User: The target is the two-component response regulator VirG from Tritonibacter multivorans: MAHVLVLEDDPGLRLVFAEALRRQGDRVDAVGSCAEAIAYLRCVCPSLVVLDLKIGSELSLSVADYAALRYPQLPVLCVTGCGMFAHGELFALSPNISCVLRKPVSIQDFRSTVQHMCTTLRCAAS

The starting nanobody, numbered sequentially like the target, is: QVQLVESGGGLVQVGGSLRLSCVVSGSIPSLYLIGWYRQAPGKRREMVADIYMDGYTEYAGSVKGRFTISRDNAKKTSYLQMNNVKPEDTGVYYCRLLSLRVYWGQGTQVTVSS

Predicted structure:
């Protein structure tokens, strides 16, 4: 059972992502803002962060930066509709970004990617 | 104001077929996930079938191969085709929508008689 933090500002997509993961047995906490995500990460190290790169009018780079500083081994799945970056550039945004999915995301691909990352990558406290 | 209205429930003989409809009305941006749940007397409400915006479907094991969920995005409608019904399919069937939040319909009764 993985603990997944989902950062997604679209409330419907946030609910669908959480539902899809919970159906495969994951514990999911879902938040709609970068501030909420950072508050969560101050207290809890999840197994994986699902990070929408664009949250409202801002980029969620502050969340990626905080995760990299606080938990250097915490894997991040970047899910984005933003065309601002080429695929390889997204991996350069944070050392914790281990996989990238572009919107619109197949639910089947989303679930399998999360499952794979949670079984092969692990959060470790130093 | 979002409303989900189920229709098509009623009496059906064992081995028969029934088609349920769920119409979503109101101003709503996206129909991410539409599903059907059911509740028999004395039991908890259980998932029957789900259909995601991309057309991906999931079914409870007890109905797989007998029930088919579909959606018509233009009509904001989901259908549950129930074939080869069994007595254990008796219950109140609820439409569920994930969009801005979780929405539920009022339910429609399905009764399978021998």
């Amino acid at each position: 059972m993985a603990h997944v933090l989902v950062l997604e500002d679209d409330p419907g997509l946030r609910l669908v992502f959480a539902e899809a993961l919970r159906r495969q047995g994951d514990r999911v906490d879902a938040v709609g803002s970068c501030a909420e995500a950072i508050a969560y990460l101050r207290c809890v190290c999840p197994s994986l962060v699902v990070l929408d790169l664009k949250i409202g009018s801002e980029l969620s780079l502050s969340v990626a930066d905080y995760a990299a500083l606080r938990y250097p081994q915490l894997p991040v799945l970047c899910v984005t509709g933003c065309g601002m970056f080429a695929h390889g550039e997204l991996f350069a945004l944070s050392p914790n970004i281990s996989c990238v999915l572009r919107k619109p995301v197949s639910i089947q691909d989303f679930r399998s990617t999360v499952q794979h990352m949670c079984t092969t990558l692990r959060c470790a406290a130093s | 104001q979002v409303q989900l209205v189920e229709s098509g429930g009623g009496l059906v003989q064992v081995g028969g077929s029934l088609r349920l409809s769920c119409v979503v009305s109101g101003s709503i941006p996206s129909l991410y996930l539409i599903g059907w749940y059911r509740q028999a007397p004395g039991k908890r409400r259980e998932m029957v079938a789900d259909i995601y915006m991309d057309g991906y479907t999931e079914y409870a094991g007890s109905v797989k191969g007998r029930f088919t969920i579909s959606r018509d995005n233009a009509k904001k409608t989901s259908y549950l085709q129930m074939n080869n019904v069994k007595p254990e399919d008796t219950g109140v069937y609820y439409c569920r929508l994930l969009s801005l939040r979780v929405y539920w319909g009022q339910g429609t009764q399905v009764t399978v008689s021998s």

Reply: All structures and binding effects here are model predictions, not experimental findings.

User: The first trial swaps the binder's tyrosine 52 to glutamate and arginine 101 to asparagine. Tyr52 rests on target Val16 and Ile107; Arg101 grazes Leu15. Tell me if this compromises binding.

Reply: Yes, predicted binding is compromised, and no reliable pose emerges. A charge probably suits those hydrophobic residues poorly. The starting design remains the reference.

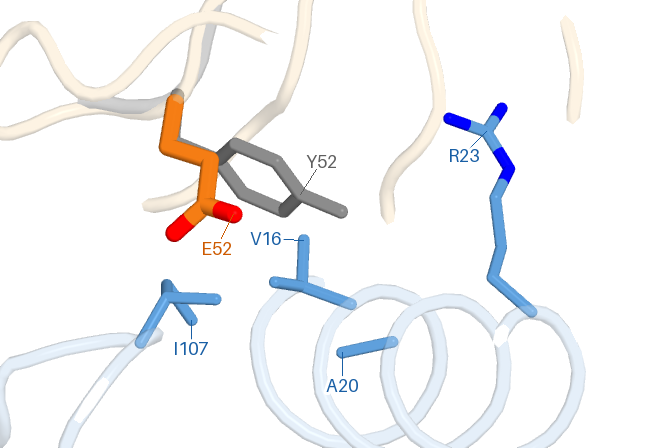
Tyrosine 52 to glutamate, overlaid on the earlier pose near Val16 and Ile107, with the old side chain gray, the new orange and target residues blue. Each close-up shows one of several predicted models, with close polar atoms joined by dashes; a bond that most other predictions lack is treated as absent in the text.

User: What consequence do tyrosine 56 to leucine and arginine 101 to serine have? Tyr56 lies against target Ile107 and Gln108; Arg101 skims Leu15.

Reply: Predicted binding becomes stronger, making this the reference. Leu56 keeps Ile107, while Ser101 still skims Leu15. Binder Met53 now meets Val16 and Ile107, and Asp54 settles against Ile107, suggesting a snugger CDR2, though neither swap is isolated.

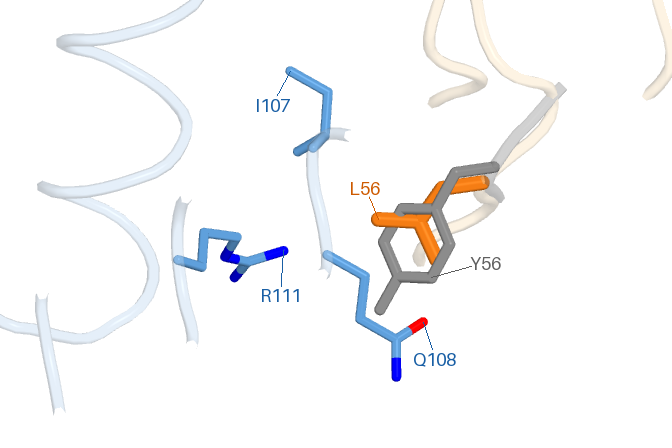
Tyrosine 56 to leucine, beside target Ile107 and Gln108.

User: Consider tyrosine 52 to lysine, leucine 56 to phenylalanine and serine 99 to arginine. Tyr52 covers target Val16, Ala20 and Ile107, Leu56 touches Ile107, and Ser99 hydrogen-bonds to Gly12, backbone to backbone. Do they raise, lower or preserve binding?

Reply: They lower predicted binding sharply, leaving no dependable pose. Another charge against the hydrophobic patch, Lys52, is one plausible cause. The reference stays.

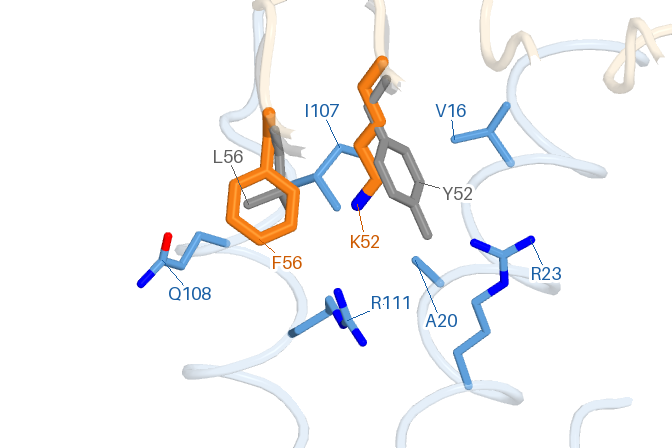
Tyrosine 52 to lysine and leucine 56 to phenylalanine, overlaid on the earlier pose near Val16 and Ile107.

User: Tyr32 hydrogen-bonds to target Asp10 and covers Gly12, Leu13 and Val16. Asp54 bonds to Ile107's backbone, and Arg96 pairs with Glu19. Tell me if tyrosine 32 to lysine, aspartate 54 to methionine and arginine 96 to lysine compromise binding.

Reply: Yes, severely in the prediction, so none is kept. The complex cannot be placed confidently. Lys96 retains its charge, but losing Tyr32's ring and Asp54's hydrogen-bond acceptor could each be costly.

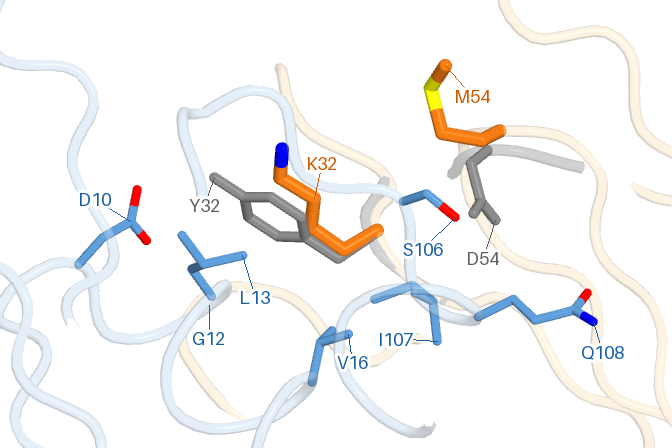
Tyrosine 32 to lysine and aspartate 54 to methionine, overlaid on the earlier pose near Asp10, Val16 and Ile107.

User: What follows from leucine 98 to aspartate and serine 99 to leucine? Leu98 nestles against target Leu15, Val16 and Glu19; Ser99 has its backbone bond to Gly12.

Reply: Computed binding becomes much weaker, with no trustworthy pose, and both are dropped. Asp98 would put a negative charge beside Glu19 and remove hydrophobic cover, which may explain it.

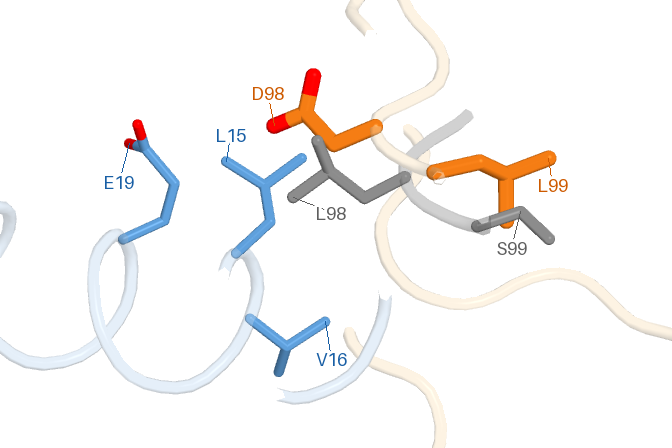
Leucine 98 to aspartate and serine 99 to leucine, with target Leu15, Val16 and Glu19.

User: Consider proline 29 to serine, methionine 53 to phenylalanine and leucine 100 to aspartate. Pro29 has no lasting contact, Met53 touches target Val16 and Ile107, and Leu100 brushes Pro11, Gly12 and Leu15. Which way does binding go?

Reply: It rises greatly in the prediction, and this becomes the reference. Ser29 makes no steady contact, Phe53 leans on Ile107, and Asp100 brushes the same residues. Removing an exposed leucine might help, but the contacts don't explain the gain.

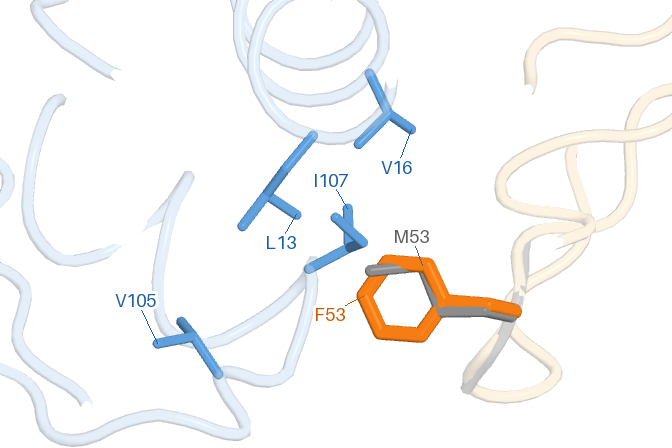
Methionine 53 to phenylalanine, near target Leu13, Val16 and Ile107.

User: Tell me if tyrosine 32 to glutamine and tyrosine 52 to asparagine compromise binding. Tyr32 bonds to target Asp10 and covers Gly12, Leu13 and Val16; Tyr52 covers Val16, Ala20 and Ile107.

Reply: Yes, predicted binding drops steeply and the pose is uncertain, so both tyrosines stay. Amides can hydrogen-bond, but probably cannot replace the rings' broad surfaces around Val16.

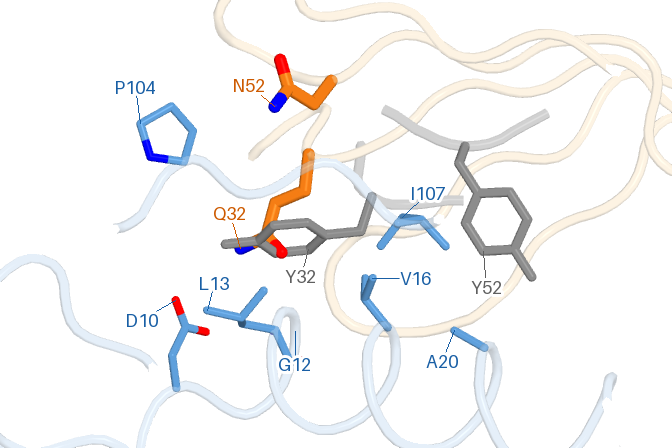
Tyrosine 32 to glutamine and tyrosine 52 to asparagine, near target Asp10, Val16 and Ile107.

User: What consequence do serine 99 to tyrosine and valine 102 to glutamate have? Ser99 bonds to target Gly12's backbone, and Val102 just reaches Leu15.

Reply: Modelled binding becomes stronger, giving a new reference. Both positions keep their contacts. Binder Phe53 adds Leu13 and Val16, and Asp100 settles on Pro11, while Tyr52 leaves Ala20. The benefit may therefore be indirect.

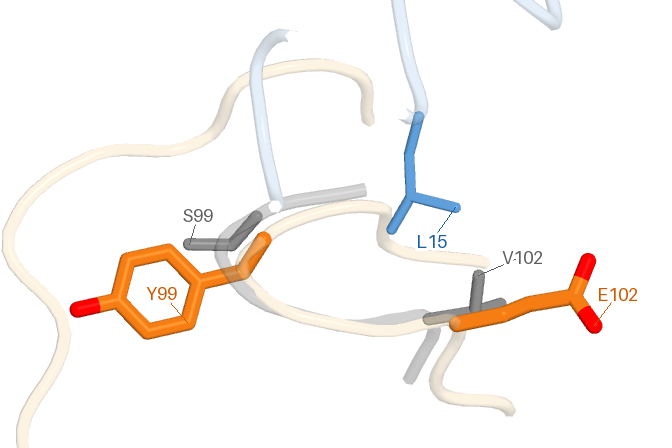
Serine 99 to tyrosine and valine 102 to glutamate, with target Leu15.

User: Consider leucine 31 to arginine and aspartate 100 to glutamate. Leu31 has no stable contact; Asp100 sits on target Pro11. Do they raise, lower or preserve binding?

Reply: They lower predicted binding and are discarded. Arg31 forms a salt bridge with Asp10 and touches Leu13, Glu100 adds Gly12, and binder Tyr99 bonds to Asp10. However, Tyr32 loses Asp10, Gly12 and Leu13, so the new contacts seemingly displace better ones.

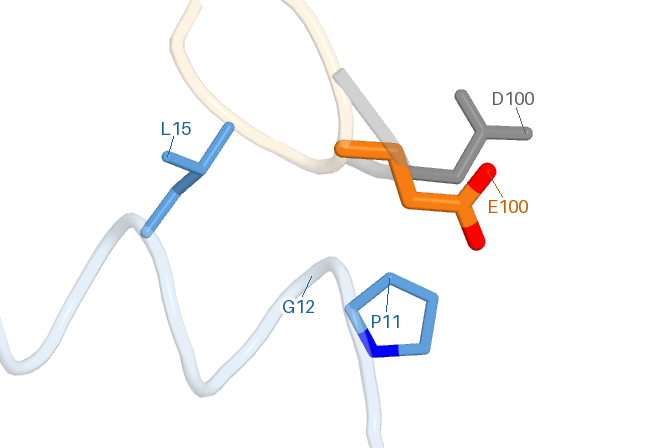
Aspartate 100 to glutamate, beside target Pro11 and Gly12.

User: Tell me if tyrosine 52 to valine, leucine 98 to methionine and serine 101 to isoleucine compromise binding. Tyr52 contacts target Val16 and Ile107; Leu98 contacts Leu15, Val16 and Glu19; Ser101 grazes Leu15.

Reply: Yes, heavily in the model, so the reference stands. Val52 hardly reaches its partners, Met98 loses Val16, and Ile101 still grazes Leu15. Binder Leu33 leaves Glu19, and Tyr37 loses its bond to Arg23. Valine is probably too short here.

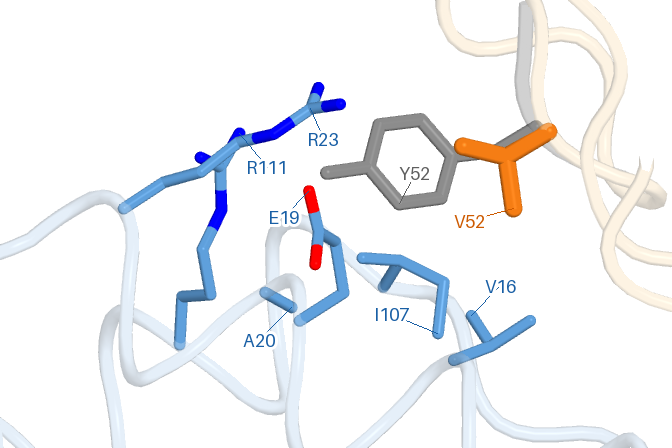
Tyrosine 52 to valine, near target Val16 and Ile107.

User: What do leucine 98 to isoleucine and serine 101 to glycine do to binding? Leu98 spans target Leu15, Val16 and Glu19, and Ser101 skims Leu15.

Reply: Predicted binding becomes weaker; neither is kept. Ile98 trades Val16 and Glu19 for Gly12, and Gly101 skims Gly12 and Leu15. Binder Phe53 loses Leu13 and Val16. Isoleucine's earlier branch may fit this helix less well, though glycine could also loosen the loop.

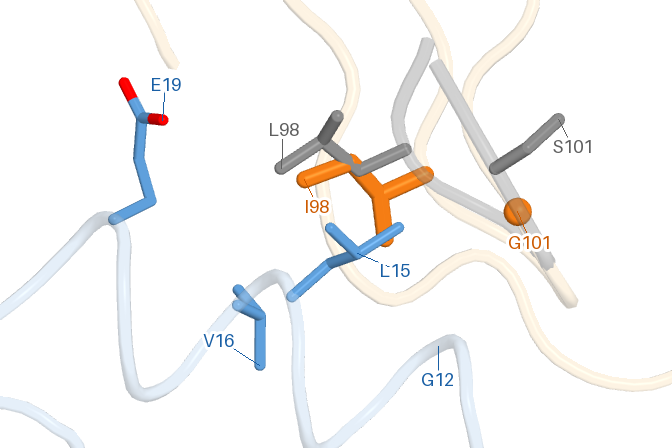
Leucine 98 to isoleucine and serine 101 to glycine, by target Gly12, Leu15, Val16 and Glu19.

User: Consider tyrosine 52 to isoleucine and leucine 56 to asparagine. Both old residues touch target Ile107, and Tyr52 also meets Val16. Is binding raised, lowered or preserved?

Reply: It is greatly lowered in the prediction, and the reference holds. Ile52 keeps only Ile107, and Asn56 merely brushes Gln108. Binder Leu33 and Leu98 leave Glu19, and Tyr37 releases Arg23. Thinner hydrophobic cover apparently unsettles the neighboring contacts too.

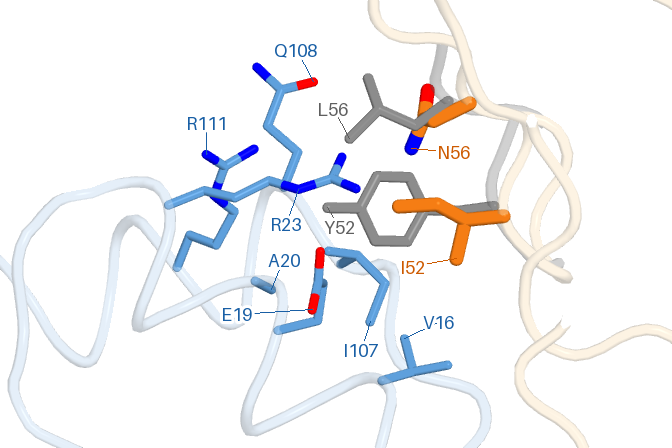
Tyrosine 52 to isoleucine and leucine 56 to asparagine, near target Val16, Ile107 and Gln108.

User: Tell me if aspartate 54 to phenylalanine and aspartate 100 to leucine compromise binding. Asp54 lies against target Ile107 and bonds to its backbone; Asp100 touches Pro11.

Reply: Yes, predicted binding falls steeply, without a credible pose, so both aspartates remain. Phenylalanine's side chain cannot make that hydrogen bond, and Leu100 reverses part of an earlier gain; either could matter.

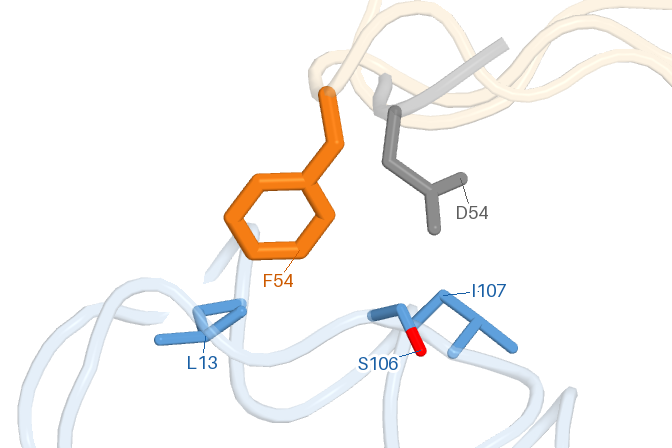
Aspartate 54 to phenylalanine, near target Ser106 and Ile107.

User: What consequence do phenylalanine 53 to aspartate and leucine 98 to glycine have? Phe53 covers target Leu13, Val16 and Ile107; Leu98 covers Leu15, Val16 and Glu19.

Reply: Computed binding becomes far weaker, and both are rejected. No convincing pose results, likely because hydrophobic cover disappears from two sides of Val16.

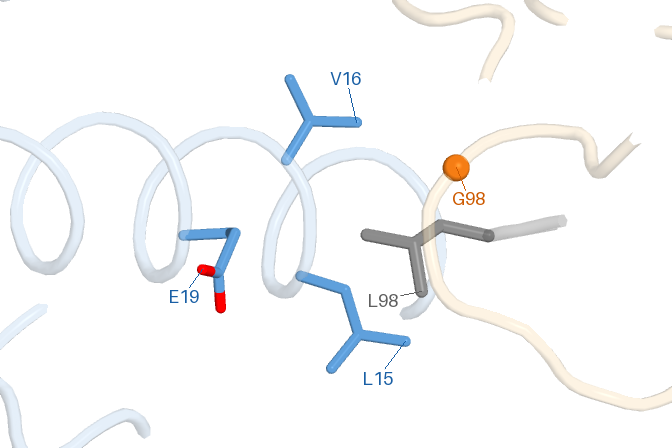
Leucine 98 to glycine, beside target Leu15, Val16 and Glu19.

User: Consider serine 30 to asparagine and glycine 55 to aspartate, where neither old residue steadily touches the target. Do they raise, lower or preserve binding?

Reply: They roughly preserve predicted binding, and the reference is unchanged. Neither new residue makes a lasting contact, which probably explains the tolerance.

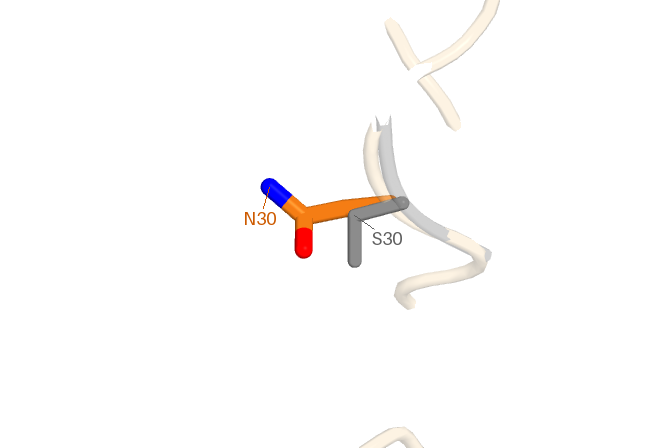
Serine 30 to asparagine, with no target residue close enough to draw.

User: Tell me if tyrosine 99 to serine and serine 101 to isoleucine compromise binding. Tyr99 bonds to target Gly12 through its backbone; Ser101 grazes Leu15.

Reply: No, predicted binding is essentially intact, though the reference stays. Both contacts persist, while binder Asp100 slips off Pro11. A backbone bond needs no particular side chain, so the ring at 99 seems dispensable.

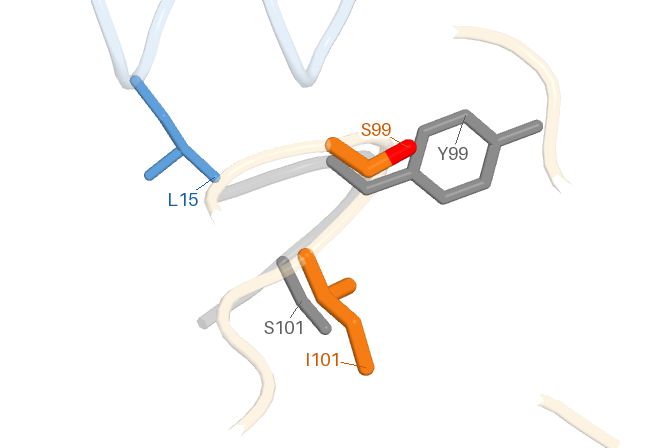
Tyrosine 99 to serine and serine 101 to isoleucine, with target Leu15.

User: Which design is best overall?

Reply: The reference carrying Ser29, Phe53, Leu56, Tyr99, Asp100, Ser101 and Glu102. Its predicted binding is far better than the start's, with a moderately confident interface: QVQLVESGGGLVQVGGSLRLSCVVSGSISSLYLIGWYRQAPGKRREMVADIYFDGLTEYAGSVKGRFTISRDNAKKTSYLQMNNVKPEDTGVYYCRLLYDSEYWGQGTQVTVSS

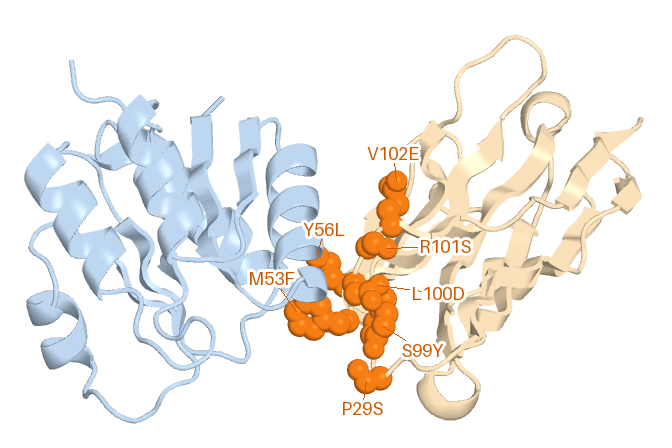
The final complex, with the target pale blue, the binder pale orange and side chains changed from the start as orange spheres.

User: What does this target want from a binder?

Reply: The predictions favor broad hydrophobic cover over target Leu13, Leu15, Val16 and Ile107, supplied by rings at binder positions 32, 52 and 53 and leucines at 56 and 98. Around that, they favor keeping the hydrogen bonds from Tyr32 to target Asp10, Asp54 to Ile107's backbone, Tyr37 to Arg23, and position 99's backbone to Gly12. Salt bridges from binder Asp50 and Glu58 to Arg23, Glu58 to Arg111, and Arg96 to Glu19 persist, though none is tested alone.

Binder positions 30, 55, 99 and 101 appear more tolerant, and the best designs have aspartate at 100. Since swaps come in groups, individual assignments remain inferences, but the predictions argue against charged or smaller side chains in the hydrophobic core, hydrophobic replacements for Asp54, and new contacts that displace Tyr32.